# Tuning a minibinder against a YlbF family regulator

The target was a YlbF family regulator from a Tissierellia bacterium.

Target sequence: MNPYDKARELAKAIEGSAQYKNFQEAKALIEEKPSAKAMVEDFQKKQLELQKRVLAGEEIDEKAQENLQELYSVLALDPDAANFLNTEFSLGQMIQEIMNILTDVLER

Starting binder: GRRYLEVTVTVEDRPLRIVVEYPRRREIEDGRYRERFRLGPYDVEARLWLYEQDGRDRVSLAVQVFRDGNVVFQKLFPVEVELQ

Folding the sequences together gives this model.
């Protein structure tokens, strides 16, 4: 059994999943709305920047967290932006569960 | 001078003219600016959010209209601005 061949099979299964297809469809819709797409990208950049600061051991910046929550509430007023974020989250949950399966092997 | 954003929306078959003054750059440096005001029976919350697109600063106007605490209208309006 070749783990690299199985990993390629897993990638194909992911591409065929409802989570992936829903995300790709939502992505195509937001591409037609450049301002909404840019706001989503700005939100994700700020979210990543805050996550990196926390992982680097910085104190939690509560004002920055509040600003992200407010930006999310603004983005959610656009249904295509909301659906993009929802489908991205669902895809991310599936990927995390798959990663958990893999890391459980390392803990045995 | 100060610049303004204006939108007219129809809420419960009534036109509402919503006018928001552009904040100065330092007022929106955290990426947002908020105004709250009342128009007749409606409470209005307007939020401006600064973001970057294609190397330009842009602002989005998010409008929510409430009647007796319930949302009766909401929409996100993209706008193009140059901040000074």
């Amino acid at each position: 059994m070749n783990p690299y061949d199985k990993a390629r099979e897993l990638a194909k299964a992911i591409e065929g999943s409802a989570q992936y297809k829903n995300f790709q469809e939502a992505k195509a819709l937001i591409e037609e709305k450049p301002s909404a797409k840019a706001m989503v990208e700005d939100f994700q950049k700020k979210q990543l920047e805050l996550q990196k600061r926390v992982l680097a051991g910085e104190e939690i910046d509560e004002k920055a967290q509040e600003n992200l929550q407010e930006l999310y509430s603004v983005l959610a007023l656009d249904p295509d932006a909301a659906n993009f974020l929802n489908t991205e989250f669902s895809l991310g949950q599936m990927i995390q569960e798959i990663m958990n399966i893999l890391t459980d092997v390392l803990e045995r | 001078g100060r610049r303004y954003l204006e939108v007219t929306v129809t809420v419960e078959d009534r036109p509402l003219r919503i006018v928001v003054e552009y904040p100065r750059r330092r007022e929106i440096e955290d990426g947002r600016y908020r105004e709250r005001f009342r128009l007749g029976p409606y409470d209005v919350e307007a939020r401006l959010w600064l973001y970057e697109q294609d190397g330009r600063d842009r602002v989005s106007l998010a409008v929510q209209v409430f009647r007796d605490g319930n949302v009766v209208f909401q929409k996100l309006f993209p706008v193009e601005v140059e901040l000074q």

Every structure here was computed rather than measured, and every verdict on binding is a prediction drawn from a modeled interface.

## Step 1: Leu76→Lys

The starting design served as the first template, the best design so far. Its Leu76, on strand 6, rested against target Met39 and was changed to lysine.

The variant ranked worse and was dropped. The model could no longer place the binder reliably, perhaps because a charged amine is a poor partner for a greasy methionine.

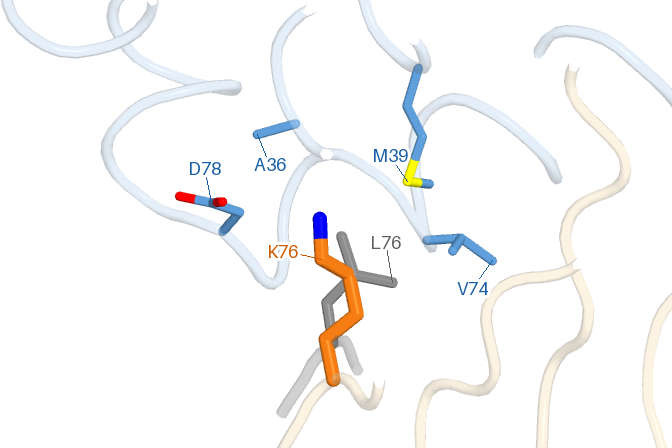
Binder Leu76→Lys, with the old side chain in gray, the new one in orange, and target Ala36, Met39, Val74 and Asp78 in blue. In every panel, a dashed line is a polar contact in that particular model; the discussion ignores those that don't recur across predictions.

## Step 2: Asp30→Ser and Ala62→Tyr

Binder loop residue Asp30, which grazed target Asn67, became serine. Ala62 on strand 5, which sat against target Val74, became tyrosine.

The pair was predicted to diminish binding, so the template stayed. No dependable complex emerged. A tyrosine ring may have been too large for the space beside target Val74, though the loop mutation could also have contributed.

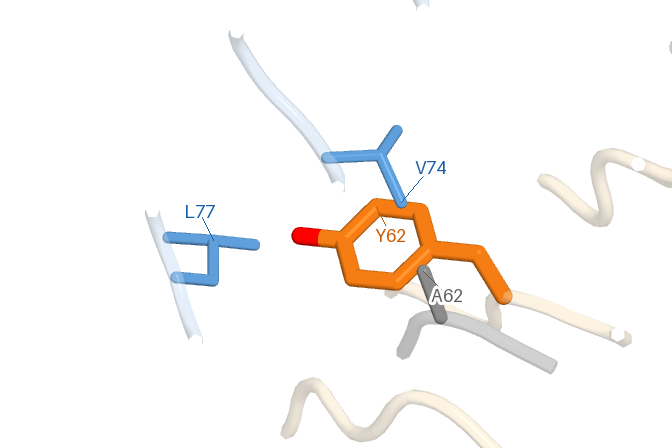
Binder Ala62→Tyr beside target Val74 and Leu77.

## Step 3: Arg47→Gln

On binder strand 4, Arg47 hydrogen-bonded to target Ser73 and leaned on target Val74. Glutamine removed its charge while keeping a polar tip.

The ranking hardly moved, and arginine was retained. Gln47 hydrogen-bonded to target Glu70 instead, and binder Trp49 picked up contact with target Val74. Binder Arg32 and Pro78 lost their packing against target Glu70 and Ser35, respectively. The gains and losses apparently balanced.

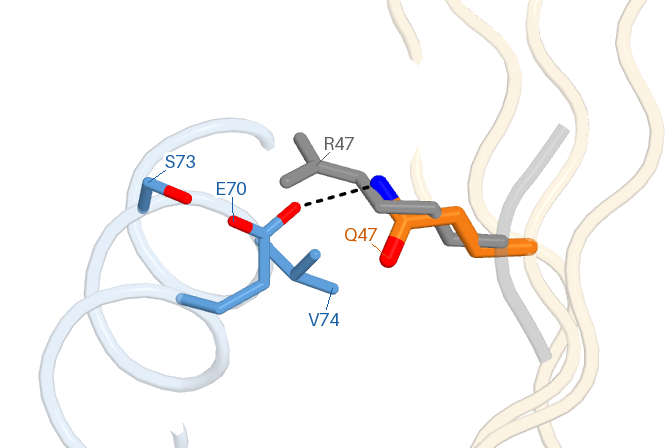
Binder Arg47→Gln with target Glu70, Ser73 and Val74.

## Step 4: Trp49→Met and Ala62→Gly

Two binder side chains shrank. Trp49 on strand 4 had lain against target Met39 and Leu71, and Ala62 against target Val74.

This design ranked better and became the template. Met49 touched target Glu70, Leu71 and Val74, while Gly62 only skimmed target Val74 and Leu77. Binder Glu52 gained a salt bridge to target Lys45 and a backbone hydrogen bond to target Asp42, although that put two negative charges close together. Less bulk may have let the sheet settle closer to the target's helices, but neither mutation was tested alone.

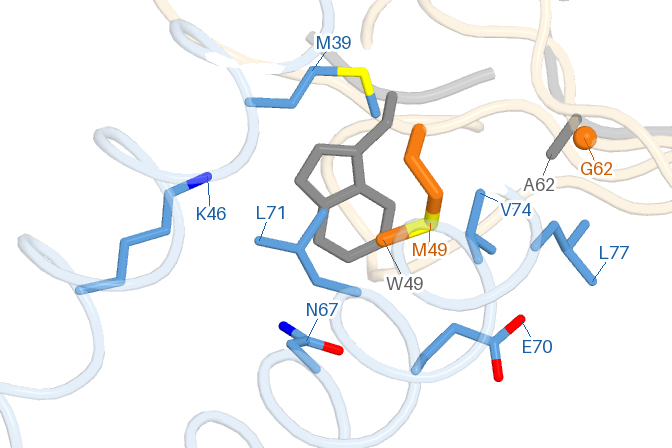
Binder Trp49→Met and Ala62→Gly among target residues including Met39, Glu70, Leu71, Val74 and Leu77.

## Step 5: Arg47→Glu and Leu50→Ser

Both mutations fell on binder strand 4. Arg47 now formed a salt bridge with target Glu70, alongside its contacts with target Ser73 and Val74. Leu50 only brushed target Asp42 and Lys46.

The variant ranked far worse and was discarded. It had no convincing bound arrangement. Turning an attraction to target Glu70 into a repulsion is a plausible cause, and serine may also have weakened the strand.

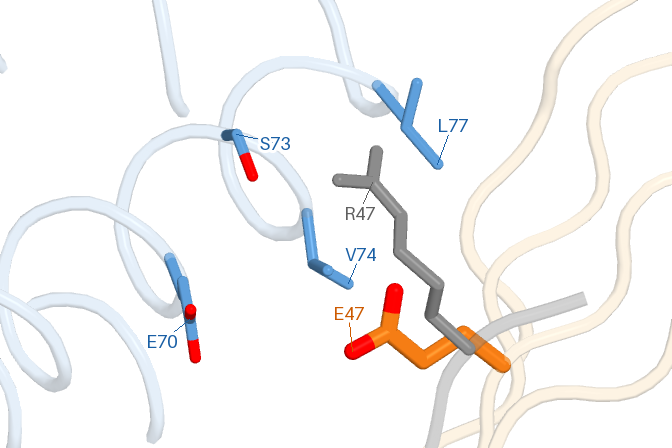
Binder Arg47→Glu near target Glu70, Ser73, Val74 and Leu77.

## Step 6: Gln64→Asn and Leu76→Trp

Binder Gln64, on strand 5 against target Leu77, was shortened to asparagine. Binder Leu76, by now touching target Met39, Leu75 and Asp78, grew to tryptophan.

Predicted binding fell sharply, leaving the template as it was. The binder's position became uncertain. The rigid indole may have overfilled the leucine's space, and asparagine may have fallen short of target Leu77.

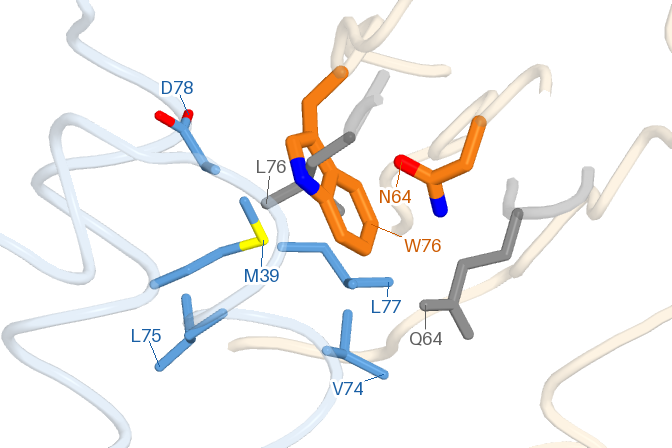
Binder Leu76→Trp and Gln64→Asn with target Met39, Val74, Leu75, Leu77 and Asp78.

## Step 7: Asn70→Glu

Binder Asn70, on strand 6, had no lasting contact with the target. Glutamate added a negative charge there.

The design ranked level with the template and was not adopted. The new side chain did not engage the target either, which probably explains the indifference.

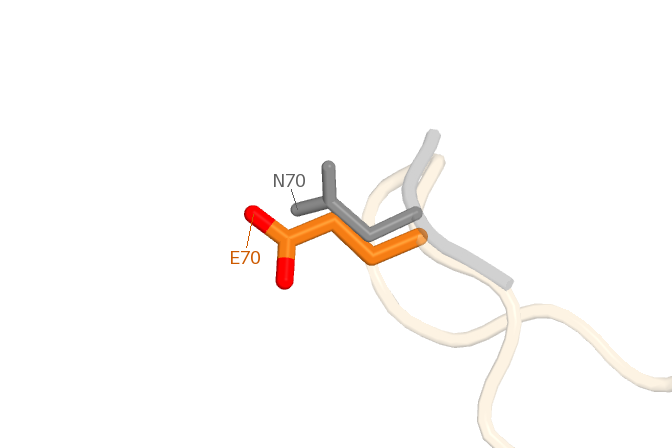
Binder Asn70→Glu, with no target residue near enough to show.

## Step 8: Tyr51→Leu and Lys75→Val

The ring of binder Tyr51, on strand 4, covered target Ala38, Met39 and Asp42. It became leucine, while Lys75 on strand 6, in glancing contact with target Leu77, became valine.

Together they ranked far worse, and neither was kept. The model found no trustworthy docking. Tyr51 had the larger role at the interface, so losing its broad, flat surface is the likelier cause, though the pairing leaves that open.

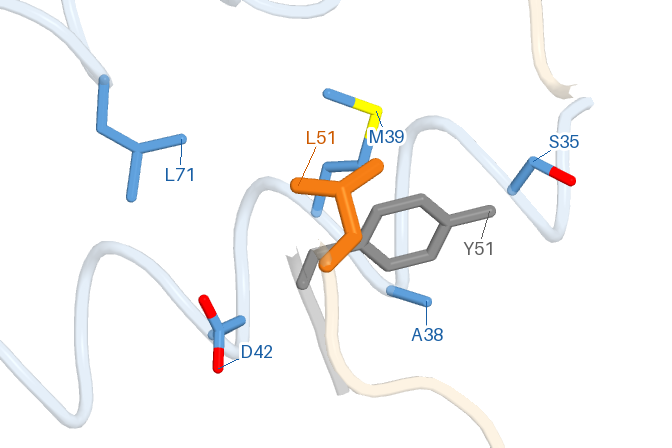
Binder Tyr51→Leu, laid onto the earlier design's pose, with target Ser35, Ala38, Met39, Asp42 and Leu71.

## Step 9: Ser60→Ala

Binder Ser60, on strand 5, sat against target Met39. Alanine simply removed its hydroxyl.

The mutation was predicted to boost binding and joined the template. Ala60 still touched target Met39, and binder Met49 traded its contact with target Glu70 for one with that same methionine. Burying a hydroxyl without a hydrogen-bond partner is costly, so a plain methyl group probably suited this nonpolar spot better.

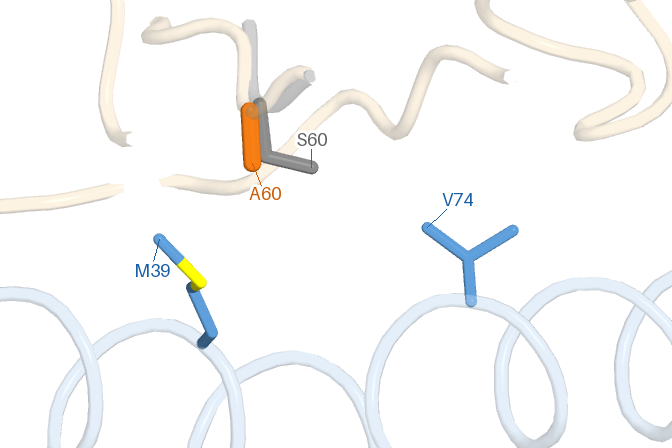
Binder Ser60→Ala beside target Met39 and Val74.

## Step 10: Arg47→Glu and Gln74→Phe

Binder Arg47, engaged with target Glu70, Ser73 and Val74, became glutamate. Gln74 on strand 6, which lay along target Leu77, became phenylalanine.

The result ranked far worse, so the template stood. No reliable complex was modeled. As in step 5, repulsion from target Glu70 is a reasonable suspect, and the phenylalanine's own effect could not be separated from it.

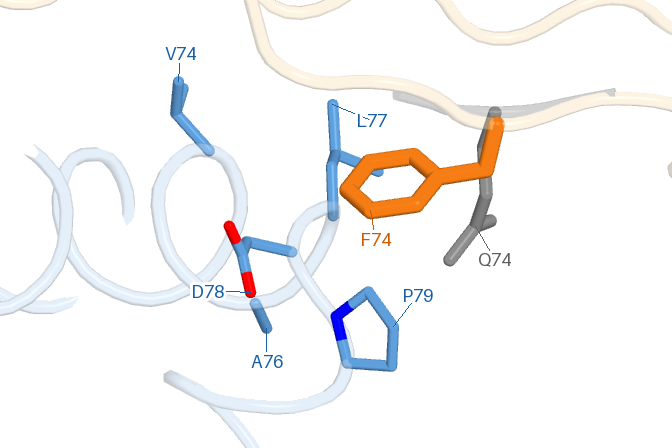
Binder Gln74→Phe, superimposed on the earlier design's pose, with target Val74, Ala76, Leu77, Asp78 and Pro79.

## Step 11: Arg47→Gly and Leu76→His

Glycine removed the binder Arg47 side chain that reached target Glu70, Ser73 and Val74. Histidine replaced binder Leu76, now nestled among target Met39, Val74, Leu75, Leu77 and Asp78.

These mutations were predicted to diminish binding greatly and were set aside. The binder had no well-defined placement, plausibly because it lost a salt bridge while gaining a polar ring in a mostly hydrophobic patch.

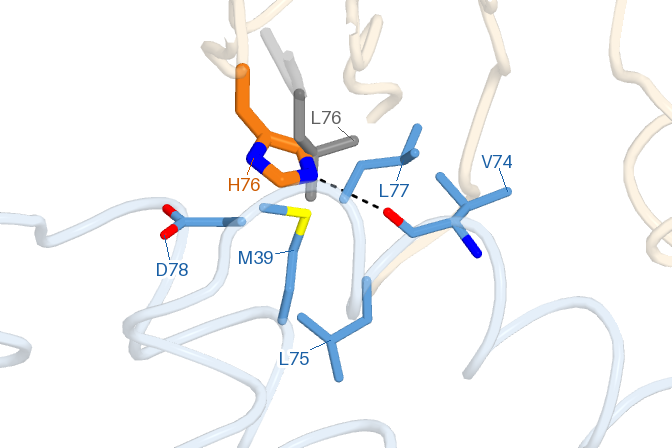
Binder Leu76→His among target Met39, Val74, Leu75, Leu77 and Asp78.

## Step 12: Gln64→Glu and Gln74→Glu

Binder Gln64 and Gln74 both contacted target Leu77. Glutamates kept nearly the same shape but added negative charge.

The variant ranked worse, and the glutamines stayed. Both glutamates still touched target Leu77, and binder Asp30 gained contact with target Asn67. However, binder Arg32 lost a salt bridge to target Glu66, and binder Leu50 lost a backbone hydrogen bond to target Lys46. Acids were probably unwelcome beside a leucine on an already acidic surface.

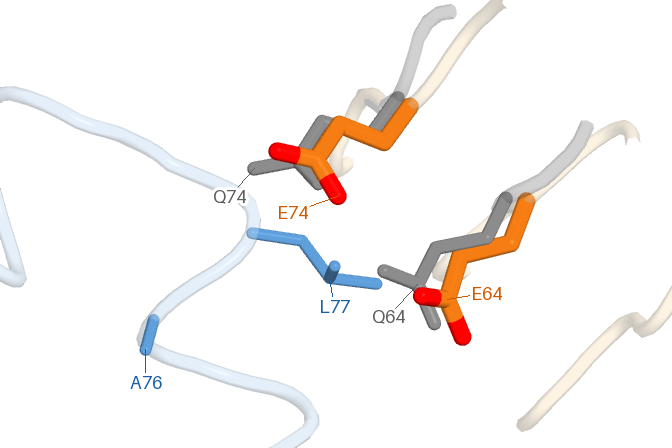
Binder Gln74→Glu and Gln64→Glu next to target Ala76 and Leu77.

## Step 13: Leu50→Gln and Gly62→Leu

Binder Leu50, whose backbone hydrogen-bonded to target Lys46, became glutamine. Binder Gly62, just within reach of target Val74 and Leu77, became leucine.

This pair ranked far worse and went no further. The model could not settle on a binding position. Taken with step 2, that suggests little room at position 62, although both larger residues arrived with a second mutation.

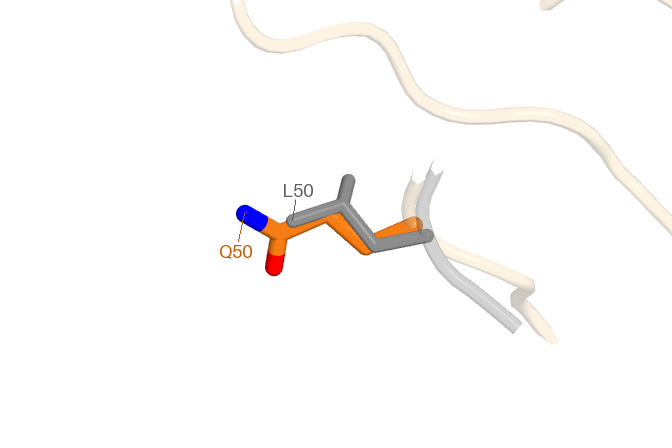
Binder Leu50→Gln, with no target residue within drawing range.

## Step 14: Gly31→Asn and Arg34→Glu

Binder loop residue Gly31, which lightly touched target Glu70, became asparagine. Arg34 on strand 3, salt-bridged to the same glutamate, had its charge reversed.

Predicted binding was essentially unchanged, and the template was kept. Asn31 grazed target Lys46 and Leu71, while Glu34 made no persistent contact. That salt bridge seemed dispensable, perhaps because binder Arg47 also paired with target Glu70.

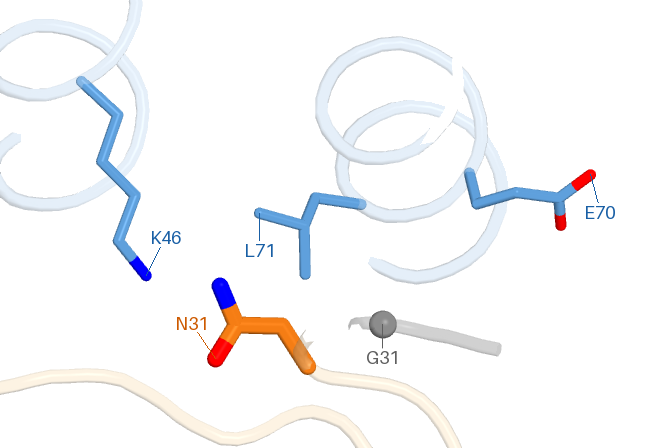
Binder Gly31→Asn with target Lys46, Glu70 and Leu71.

## Step 15: Glu52→Thr

Binder Glu52, on strand 4, formed a salt bridge with target Lys45. Its backbone hydrogen-bonded to target Asp42, whose like charge lay nearby.

With threonine there, the design ranked about the same and was not carried forward. The backbone bond survived, while the salt bridge and the repulsion both vanished, possibly cancelling out. Elsewhere, binder Asp30 gained contact with target Asn67, and binder Arg32 lost its bridge to target Glu66.

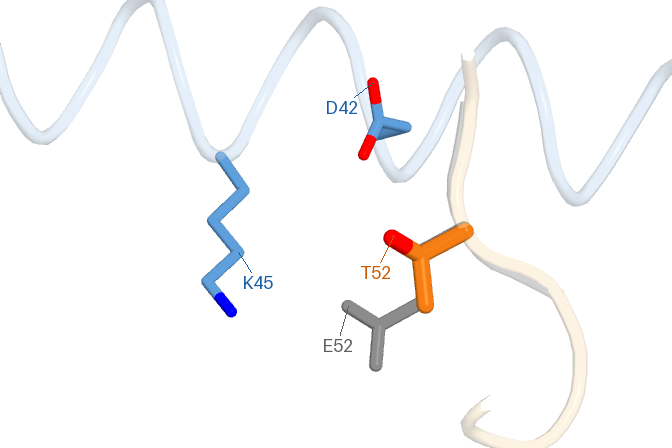
Binder Glu52→Thr near target Asp42 and Lys45.

## Step 16: Arg47→Phe and Ala60→Val

Phenylalanine replaced binder Arg47, the partner of target Glu70, Ser73 and Val74. Valine replaced binder Ala60 against target Met39.

The combination ranked far worse and was rejected. Its bound geometry was unresolved. Phenylalanine cannot supply arginine's polar bonds, and branched valine may have crowded the methionine, so either could have been responsible.

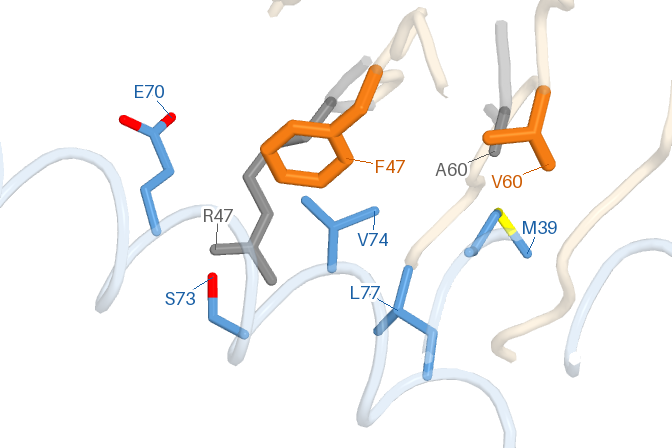
Binder Arg47→Phe and Ala60→Val with target Met39, Glu70, Ser73, Val74 and Leu77.

## Step 17: Arg24→Pro and Glu82→Arg

Binder Arg24, in a loop, became proline, and Glu82, on strand 7, became arginine. Neither had been in steady contact with the target.

The pair was predicted to boost binding greatly, and this design became the template. Both new residues stayed off the interface. Binder Asp30 gained contact with target Asn67, and binder Gln53 hydrogen-bonded to target Ser35. Meanwhile, binder Met49, Leu50 and Glu52 lost their links to target Leu71, Lys46 and Lys45, respectively. These shifts do not explain so large a gain. Proline might have stiffened the loop, but that is a guess.

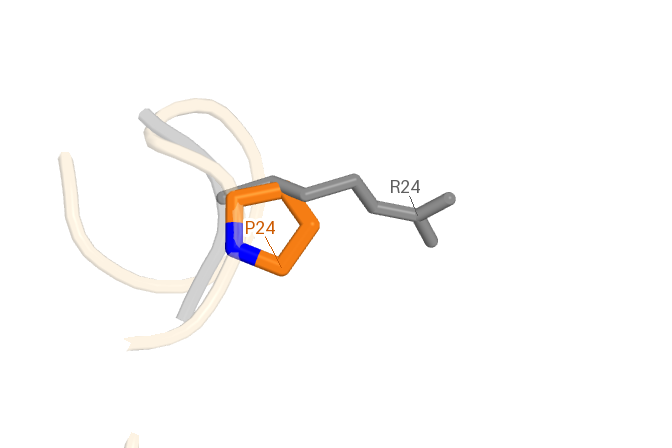
Binder Arg24→Pro, with no target residue close enough to appear.

## Step 18: Tyr51→Phe and Leu76→Met

Binder Tyr51, lying over target Ala38, Met39 and Asp42, lost its hydroxyl. Binder Leu76, touching target Met39, Val74, Leu75, Leu77 and Asp78, became methionine.

The variant ranked far worse, and the template held. Phe51 kept the ring's contacts and added target Ser35, while Met76 no longer reached target Leu75. Binder Glu52 lost its backbone bond to target Asp42, and binder Pro78 parted from target Met39. The fit here seems to have been exacting, though the blame cannot be assigned to either mutation.

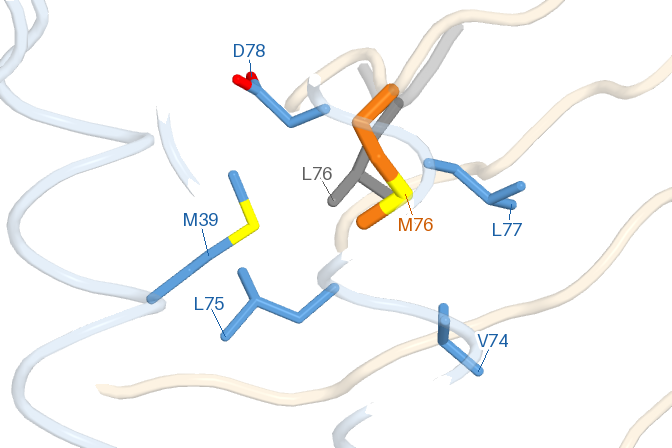
Binder Leu76→Met with target Met39, Val74, Leu75, Leu77 and Asp78.

## Step 19: Pro15→Arg and Glu45→Leu

Binder Pro15 on strand 2 became arginine, and Glu45 on strand 4 became leucine. Neither had a stable target contact.

The ranking was about even, so neither mutation was taken up. The replacements did not engage the target either, which probably left the interface much as it was.

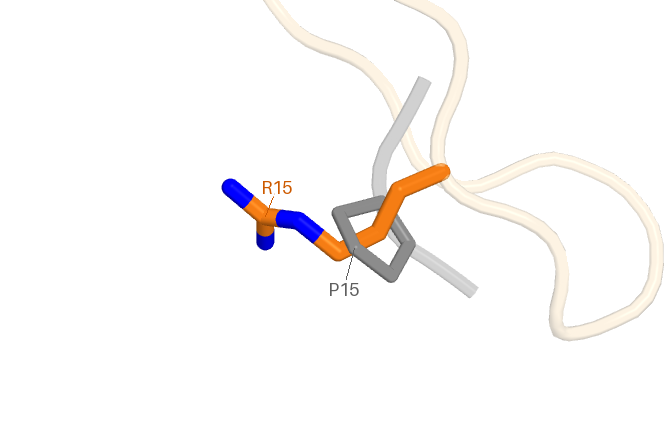
Binder Pro15→Arg, with no target residue near enough to draw.

## The final design

The step 17 design was the best overall and ranked far better than the start, with a confidently modeled interface. It carried Arg24→Pro, Trp49→Met, Ser60→Ala, Ala62→Gly and Glu82→Arg.

Final sequence: GRRYLEVTVTVEDRPLRIVVEYPPRREIEDGRYRERFRLGPYDVEARLMLYEQDGRDRVALGVQVFRDGNVVFQKLFPVEVRLQ

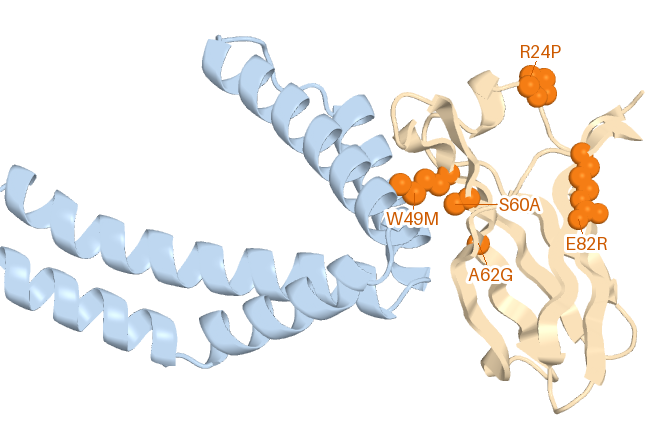
The whole final complex, with the target in pale blue, the binder in pale orange, and side chains that differ from the start as orange spheres.

## What this target wants

The predictions favored a binder sheet fitted closely to the hydrophobic patch of target Met39, Val74, Leu75 and Leu77. On the binder, that meant leucine at 76, tyrosine at 51, alanine at 60, and flexible methionine at 49 paired with glycine at 62. Neutral glutamines at 64 and 74 suited target Leu77 better than a pair of acids.

Around that patch, binder Arg47 linked target Glu70 and Ser73, although glutamine served about as well in the starting design. Binder Asp30 and Arg32 bonded to target Asn67, binder Gln53 to target Ser35, and the backbone of binder residue 52 to target Asp42. The salt bridges from binder positions 34 and 52 appeared optional, while a pair of mutations outside the interface mattered greatly.

The predictions argued against lysine at binder position 76 and, on the weaker evidence of paired mutations, against other replacements at 76 or 51, extra bulk at 60 or 62, and glutamate, glycine or phenylalanine at 47.